# Nanobody recognition of a YlmC/YmxH sporulation protein

The target is a sporulation protein of the YlmC/YmxH family from Bacillota.

Target sequence: MLLSELAEKEIVNLHDGAKLGTMGESDIRINDQGGIEAIIVSPRANHVWFLAKNSNRENENIVIPWQAVKKIGNEVIIVDIDIPSL

Starting nanobody, numbered sequentially along the chain: AVQLQASGGGFVQPGGSLRLSCAASGFKSSILAMGWFRQAPGKEREFVSYIWVSSGSTYYEDSVKGRFTISRDNSKNTVYLQMNSLRAEDTATYYCAALVGGRLSRNPEYWNYWGQGTQVTVSS

This is the structural model for those sequences.
């Protein structure tokens, strides 16, 4: 599977059915052994990236441990994680 | 049982130093980040610092930046907070927290697990 193919897939949370964004709008944290540790989802990174840089809006990021990924489908990535709302 | 054991608090004079420790045990999921929060009497619990346990990337609240250093041991199950140049306003109960997933936030309500506090008192 190519990174470009992964980037187009939408992240869907099985726990609450929420759409969390796409992989292309997300960042991936790599551990010190070269493995994927987590997906980092910033809901507004591509809309306000240059305006939000001085806000340091860390509290908007969703952190999905790689172990929470349940299925990588053709159009979606299914994750299962408890994400508290405000 | 999941536990975060915080220790190292005490009484210190202004300008002094303390080192807090937080040991994690009983976790079935990998801990992604560990952090320190503090709460003075009558105040809300506030963010101090966190570290990504695998990479060692660190983040600090502005008022402690340059004075406090968060670090981890080689097992990545224990984190430390080195507190230098302590001031009276640093007086608080310090809490360790762990994130295994969800929202990475300076807001304490999004952290998944919490330890018991350790008291830090800075007074002449």
């Amino acid at each position: 599977m190519l990174l470009s193919e992964l980037a187009e897939k939408e992240i869907v949370n099985l726990h609450d059915g929420a759409k969390l964004g796409t992989m292309g709008e997300s960042d991936i944290r790599i551990n010190d052994q070269g493995g994927i540790e987590a997906i980092i989802v910033s809901p507004r990174a591509n809309h306000v990236w240059f305006l939000a840089k001085n806000s340091n809006r860390e509290n908007e990021n969703i952190v999905i441990p790689w172990q929470a990924v349940k299925k990588i489908g053709n159009e979606v990535i299914i994750v299962d994680i408890d994400i508290p709302s405000l | 049982a999941v536990q975060l054991q915080a220790s190292g608090g005490g009484f210190v004079q202004p300008g002094g130093s303390l080192r807090l420790s937080c040991a994690a045990s009983g976790f079935k999921s990998s801990i992604l980040a560990m952090g320190w929060f503090r709460q003075a009497p009558g105040k809300e619990r506030e963010f101090v610092s966190y570290i990504w346990v695998s990479s060692g990337s660190t983040y600090y609240e502005d008022s402690v930046k340059g004075r406090f250093t968060i670090s981890r041991d080689n097992s990545k199950n224990t984190v430390y907070l080195q507190m230098n140049s302590l001031r009276a306003e640093d007086t608080a109960t310090y809490y360790c927290a762990a994130l295994v997933g969800g929202r990475l936030s300076r807001n304490p309500e999004y952290w998944n697990y919490w330890g018991q506090g350790t008291q830090v008192t800075v007074s002449s």

All structures and outcomes described here are computed predictions that have not been verified by measurement.

## 1. Position 104

Mutating leucine 104 to phenylalanine in the binder's CDR3 reduces predicted binding. The side chain stays hydrophobic but becomes larger and aromatic. Neither sequence is placed reliably on the target, so contacts cannot explain the loss.

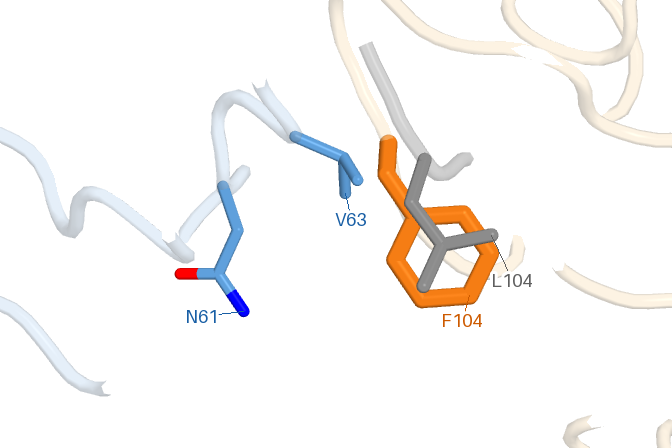
Leucine 104 to phenylalanine, with the old side chain gray, the new one orange and target Asn61 and Val63 blue. Only one of the repeated predictions is pictured each time, with dashes for its possible hydrogen bonds; the text counts only contacts that most of the models share.

## 2. Positions 99 and 109

A CDR3 mutant combining leucine 99 to glycine and glutamate 109 to arginine is predicted to bind worse. It loses a hydrophobic side chain and reverses a charge, but the complex remains uncertain and the two effects cannot be separated.

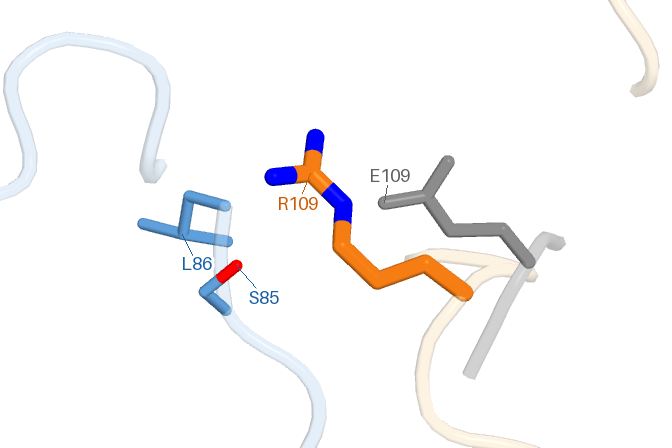
Glutamate 109 to arginine, with target Ser85 and Leu86.

## 3. Position 103

Changing arginine 103 to aspartate in CDR3 is expected to reduce affinity. A short acid replaces a long, positive side chain, with no dependable contacts to show why that matters.

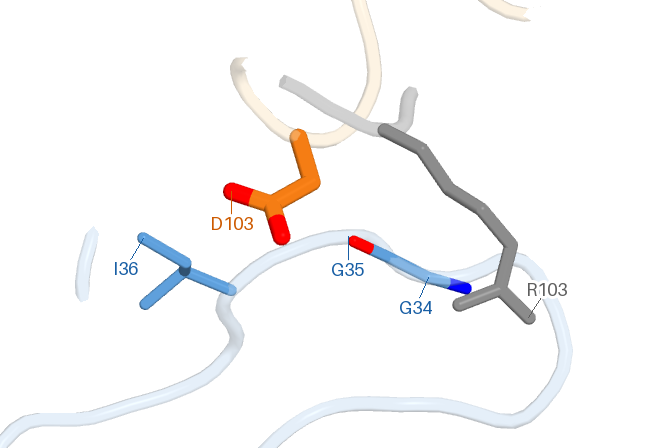
Arginine 103 to aspartate, with target Gly34, Gly35 and Ile36 and the parent overlaid on the mutant's pose.

## 4. Position 102

Predicted binding is reduced when CDR3 carries glycine 102 to leucine. Leucine adds bulk and restricts the backbone, though the binding geometry is too uncertain to implicate either property.

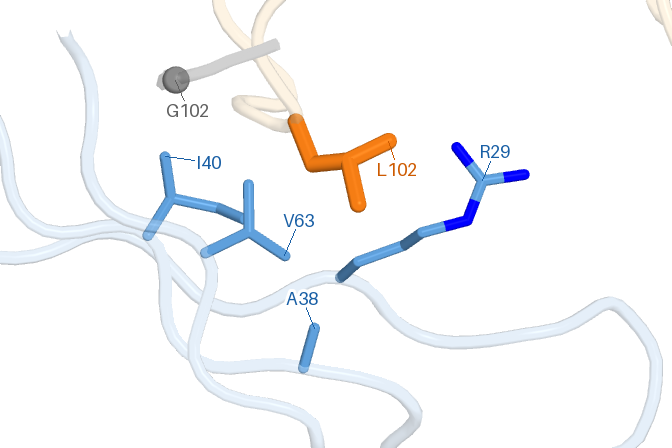
Glycine 102 to leucine, with target Arg29, Ala38, Ile40 and Val63 and the parent overlaid on the mutant's pose.

## 5. Positions 32 and 59

Leucine 32 to lysine in CDR1, together with tyrosine 59 to phenylalanine in CDR2, is predicted to diminish binding. Adding a charge and removing a hydroxyl leave the interface unresolved. The starting nanobody remains the parent sequence.

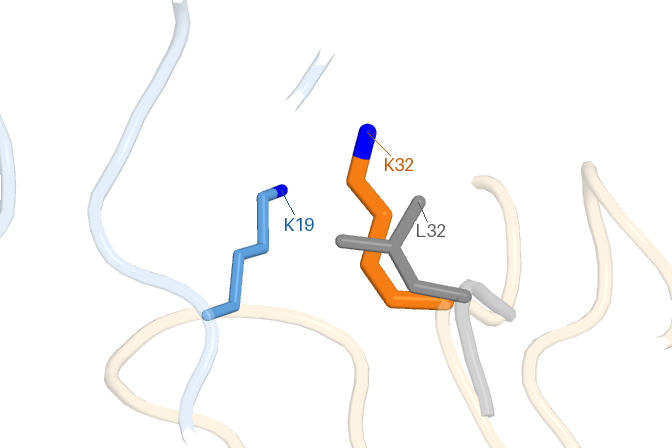
Leucine 32 to lysine, with target Lys19 and the parent overlaid on the mutant's pose.

## 6. Positions 105 and 106

With serine 105 to glycine and arginine 106 to asparagine in CDR3, predicted binding is greatly improved. The binder now takes a well-defined position. Its Gly105 brushes Asn59 and Glu60 in a target loop, and its Asn106 makes a backbone hydrogen bond to target Asn59.

Glycine and asparagine both tolerate backbone angles that most residues disfavor, so they may let CDR3 turn closely against this loop. Neither is tested alone, and both pass into the parent sequence.

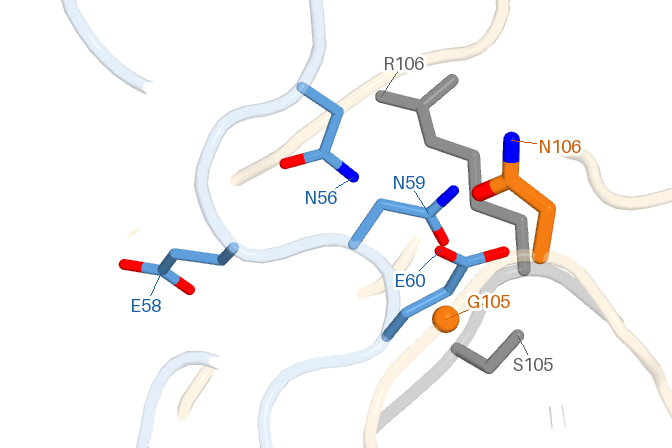
Serine 105 to glycine and arginine 106 to asparagine, with target Asn56, Glu58, Asn59 and Glu60.

## 7. Position 32

The leucine 32 to tyrosine mutant is predicted to bind much more weakly. In the parent sequence, Leu32 rests against target Glu37 and Pro65, both in strands, whereas the mutant has no reliable placement. A long, rigid phenol probably fits poorly where leucine meets the proline ring.

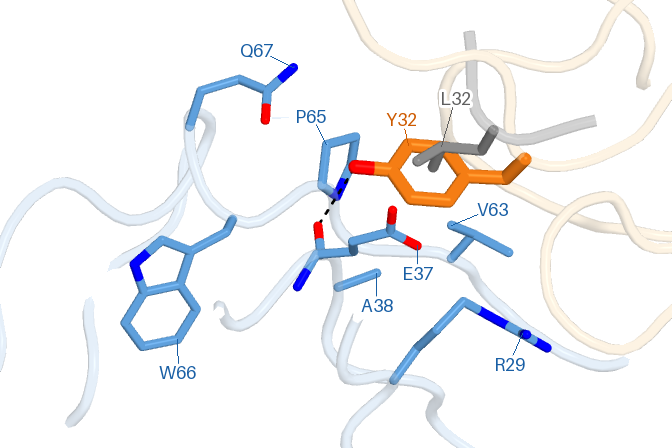
Leucine 32 to tyrosine, with target residues including Glu37, Val63 and Pro65.

## 8. Positions 59 and 104

Pairing tyrosine 59 to leucine with leucine 104 to histidine is expected to reduce affinity sharply. The parent's Tyr59 lies against target Asn56. Its Leu104 packs against target Glu58 and forms backbone-to-backbone hydrogen bonds with Glu60 and Asn61.

The mutant loses this defined arrangement. Histidine has the same backbone groups, but its polar ring may seat them less well; losing tyrosine's flat face could equally be responsible.

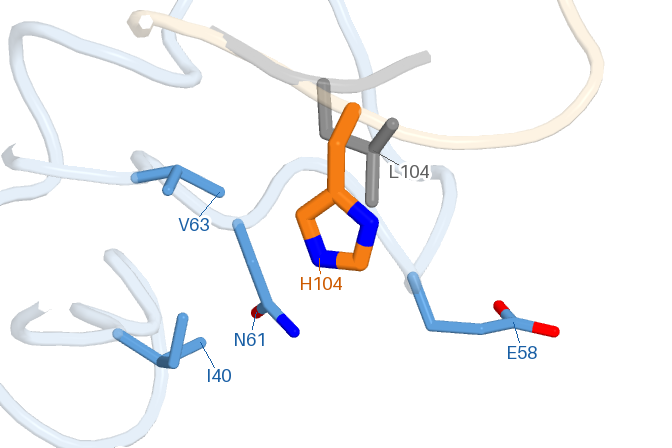
Leucine 104 to histidine, with target Ile40, Glu58, Asn61 and Val63.

## 9. Positions 100 and 109

Valine 100 to threonine and glutamate 109 to arginine, both in CDR3, are together predicted to boost binding. Thr100 grazes target Pro65, just as valine does. Where Glu109 only skims target Pro84, Arg109 hydrogen-bonds to the backbone of target Ser85 and Leu86.

Arginine's reach and hydrogen-bond donors plausibly suit the oxygens of this C-terminal tail. However, threonine may contribute, and the same arginine accompanies a predicted loss in mutant 2, with Gly99 and an earlier parent. Both mutations are carried forward.

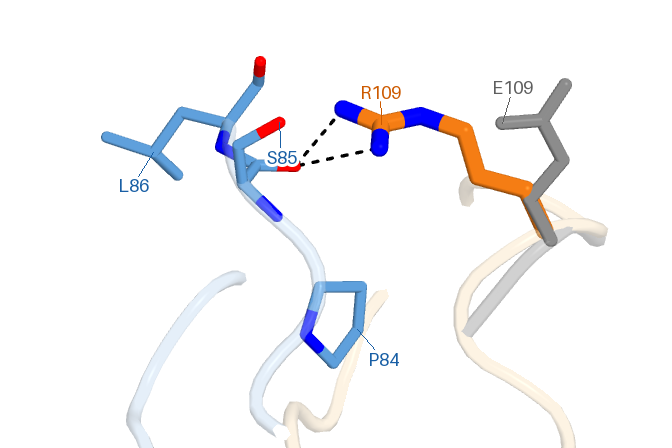
Glutamate 109 to arginine, with target Pro84, Ser85 and Leu86.

## 10. Position 103

Mutation of arginine 103 to tyrosine strongly reduces predicted binding. Arg103 hydrogen-bonds to the backbone of target Glu60 and Pro84 and lies against both residues and Leu86, bridging the target's loop and tail. Tyrosine, which leaves the complex ill-defined, probably cannot replace a flexible chain tipped with several donors.

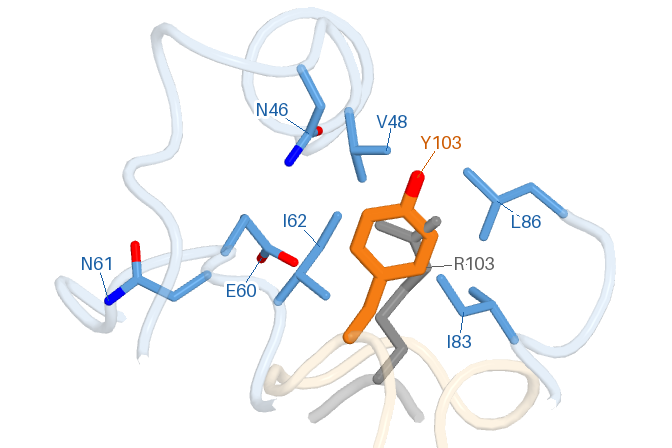
Arginine 103 to tyrosine, with target residues including Glu60, Ile83 and Leu86.

## 11. Position 102

Glycine 102 to leucine, made in the current parent sequence, gives a mutant predicted to bind far worse. Gly102 forms a main-chain hydrogen bond with the backbone of Val63 in a target strand; with leucine, no clear binding mode remains. Such a close approach may leave little room for a side chain, consistent with mutant 4.

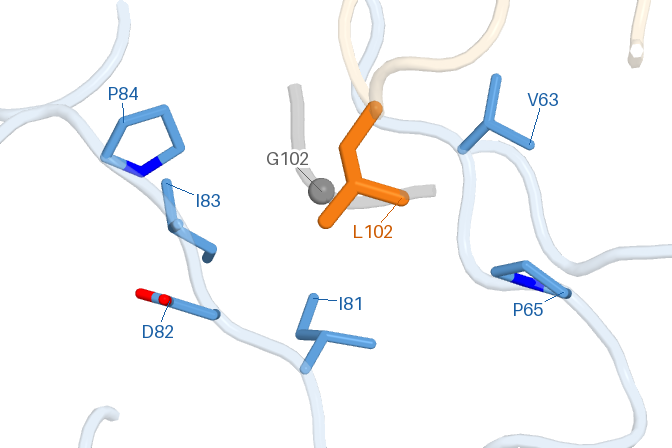
Glycine 102 to leucine, with target Val63, Pro65 and Ile81 through Pro84.

## 12. Position 99

Changing leucine 99 to isoleucine is predicted to diminish binding greatly. Leu99 makes only glancing contact with target Val63, which does not explain why the mutant loses its defined placement. Isoleucine branches nearer the backbone and may alter the shape of CDR3 at its base.

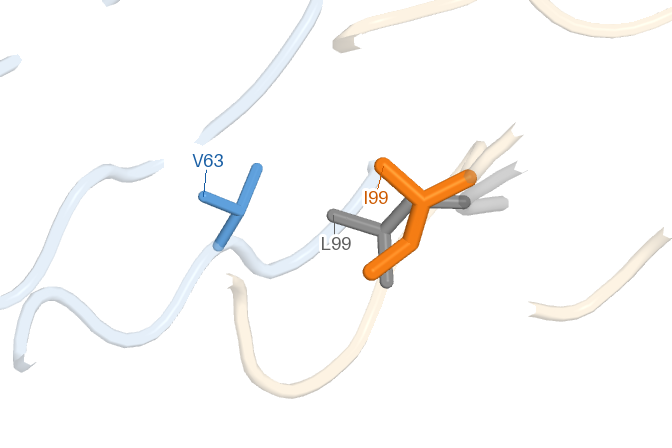
Leucine 99 to isoleucine, with target Val63.

## 13. Position 102

For glycine 102 to aspartate, a large reduction in affinity is expected. The parent's backbone pairing with target Val63 gives way to an uncertain complex. Since an acidic residue and a hydrophobic one both fare poorly, the likely requirement is glycine's small size or conformational freedom.

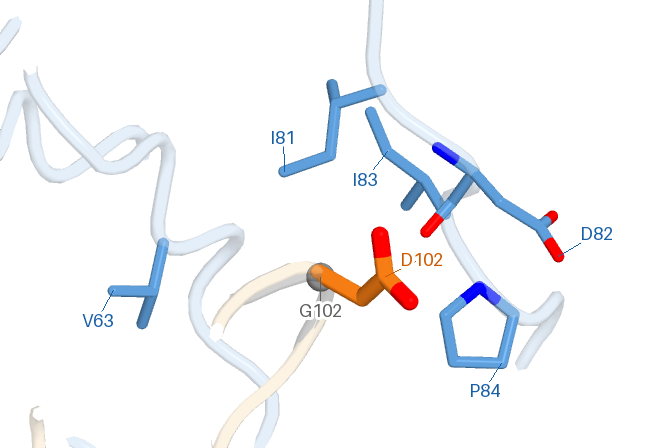
Glycine 102 to aspartate, with target Val63 and Ile81 through Pro84 and the mutant overlaid on the parent's pose.

## 14. Position 33

The alanine 33 to valine mutant is predicted to bind more tightly. Neither residue at this CDR1 position keeps contact with the target, but the interface shifts elsewhere. Binder Tyr50 gains a hydrogen bond to target Glu58, while binder Leu99 and Leu104 settle more firmly against target Val63 and Glu58, respectively. A salt bridge from binder Lys76 to target Asp32 is lost.

The effect appears indirect: valine may fill space within the nanobody and support its binding loops. Val33 joins the parent sequence.

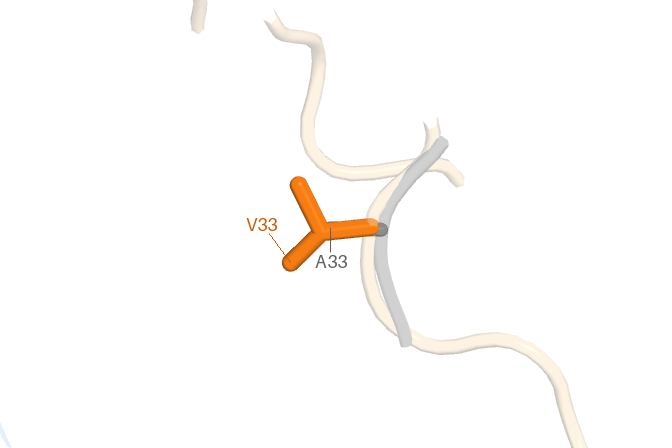
Alanine 33 to valine, with no target residue near enough to be drawn.

## 15. Positions 59 and 103

When tyrosine 59 to threonine accompanies arginine 103 to asparagine, predicted binding is much reduced, and the binder's position becomes uncertain. Threonine may cover target Asn56 less well than tyrosine, and asparagine is probably too short to bridge target Glu60 and Pro84. Either shortening could account for the result.

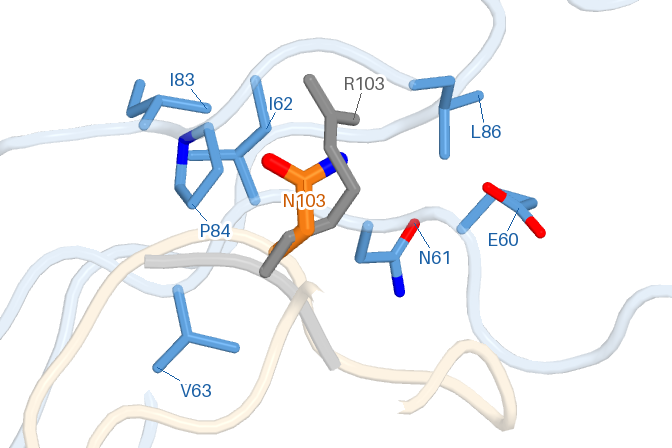
Arginine 103 to asparagine, with target residues including Glu60, Pro84 and Leu86.

## 16. Positions 32 and 104

A mutant bearing leucine 32 to arginine and leucine 104 to histidine is predicted to bind far more weakly. Polar groups replace the hydrocarbon of Leu32 beside target Glu37 and Pro65, and of Leu104 beside target Glu58, and no reliable interface results. Although the mutations are not separated, this suggests that a nearby glutamate can serve as a packing surface without favoring a basic partner.

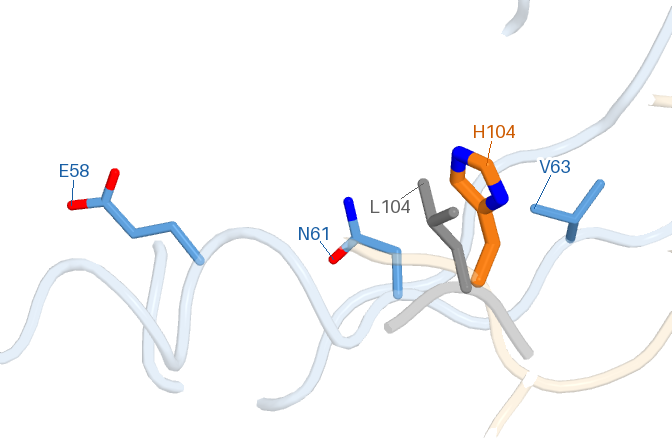
Leucine 104 to histidine, with target Glu58, Asn61 and Val63.

## 17. Positions 32 and 103

Combining leucine 32 to valine with arginine 103 to tyrosine is expected to reduce affinity greatly. Here the complex stays defined but rearranges. Val32 keeps target Pro65 and exchanges Glu37 for Val63. Tyr103 lies against target Glu60, Asn61, Ile62 and Ile83, without arginine's hydrogen bonds.

Binder Ser30 and Trp52 gain packing against target Gln67 and Ala38, respectively, and binder Ser54 hydrogen-bonds to target Asn31. Meanwhile, binder Tyr50 loses its hydrogen bonds to target Asn56 and Glu58, and Trp52 loses its bond to Glu58. The new contacts apparently do not compensate for the lost polar network.

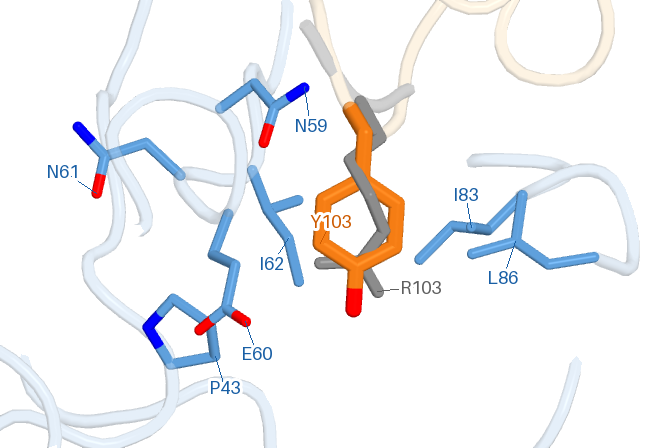
Arginine 103 to tyrosine, with target residues including Glu60, Asn61, Ile62 and Ile83.

## What the target favors in a binder

The best design overall is mutant 14, which is predicted to bind far better than the starting nanobody. It carries alanine 33 to valine, valine 100 to threonine, serine 105 to glycine, arginine 106 to asparagine and glutamate 109 to arginine.

Final sequence: AVQLQASGGGFVQPGGSLRLSCAASGFKSSILVMGWFRQAPGKEREFVSYIWVSSGSTYYEDSVKGRFTISRDNSKNTVYLQMNSLRAEDTATYYCAALTGGRLGNNPRYWNYWGQGTQVTVSS

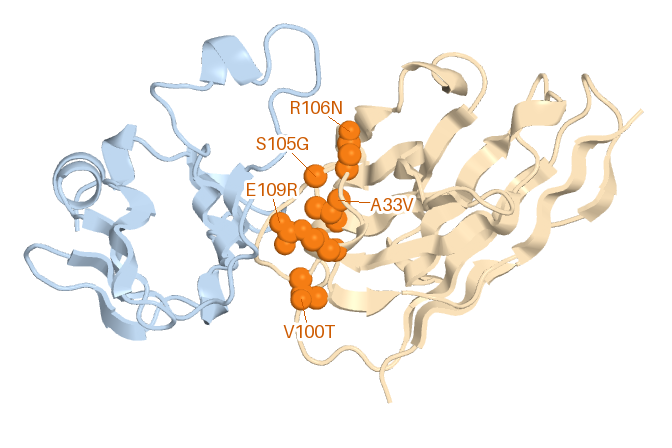
The final complex, with the target pale blue, the binder pale orange and side chains that differ from the start as orange spheres.

The predictions favor a CDR3 that follows the target's backbone closely. Binder Gly102 pairs with target Val63, Leu104 pairs with target Glu60 and Asn61, and Gly105 and Asn106 lie beside target Asn59. Long hydrogen-bond donors, Arg103 and Arg109, engage the target's tail.

Around this core, the favored binder has leucines at 32 and 99, against target Pro65 and Val63, with Val33 as a likely internal support. In CDR2, Tyr59 covers target Asn56, Tyr50 and Trp52 hydrogen-bond to target Glu58, and Trp52 and Ser55 meet target Arg29, although none is tested by a single mutation.

The predictions argue against adding a side chain at 102, replacing Arg103, or placing tyrosine at 32, isoleucine at 99 or phenylalanine at 104. Basic residues at 32, histidine at 104 and replacements for Tyr59 also look unfavorable, on the weaker evidence of double mutants.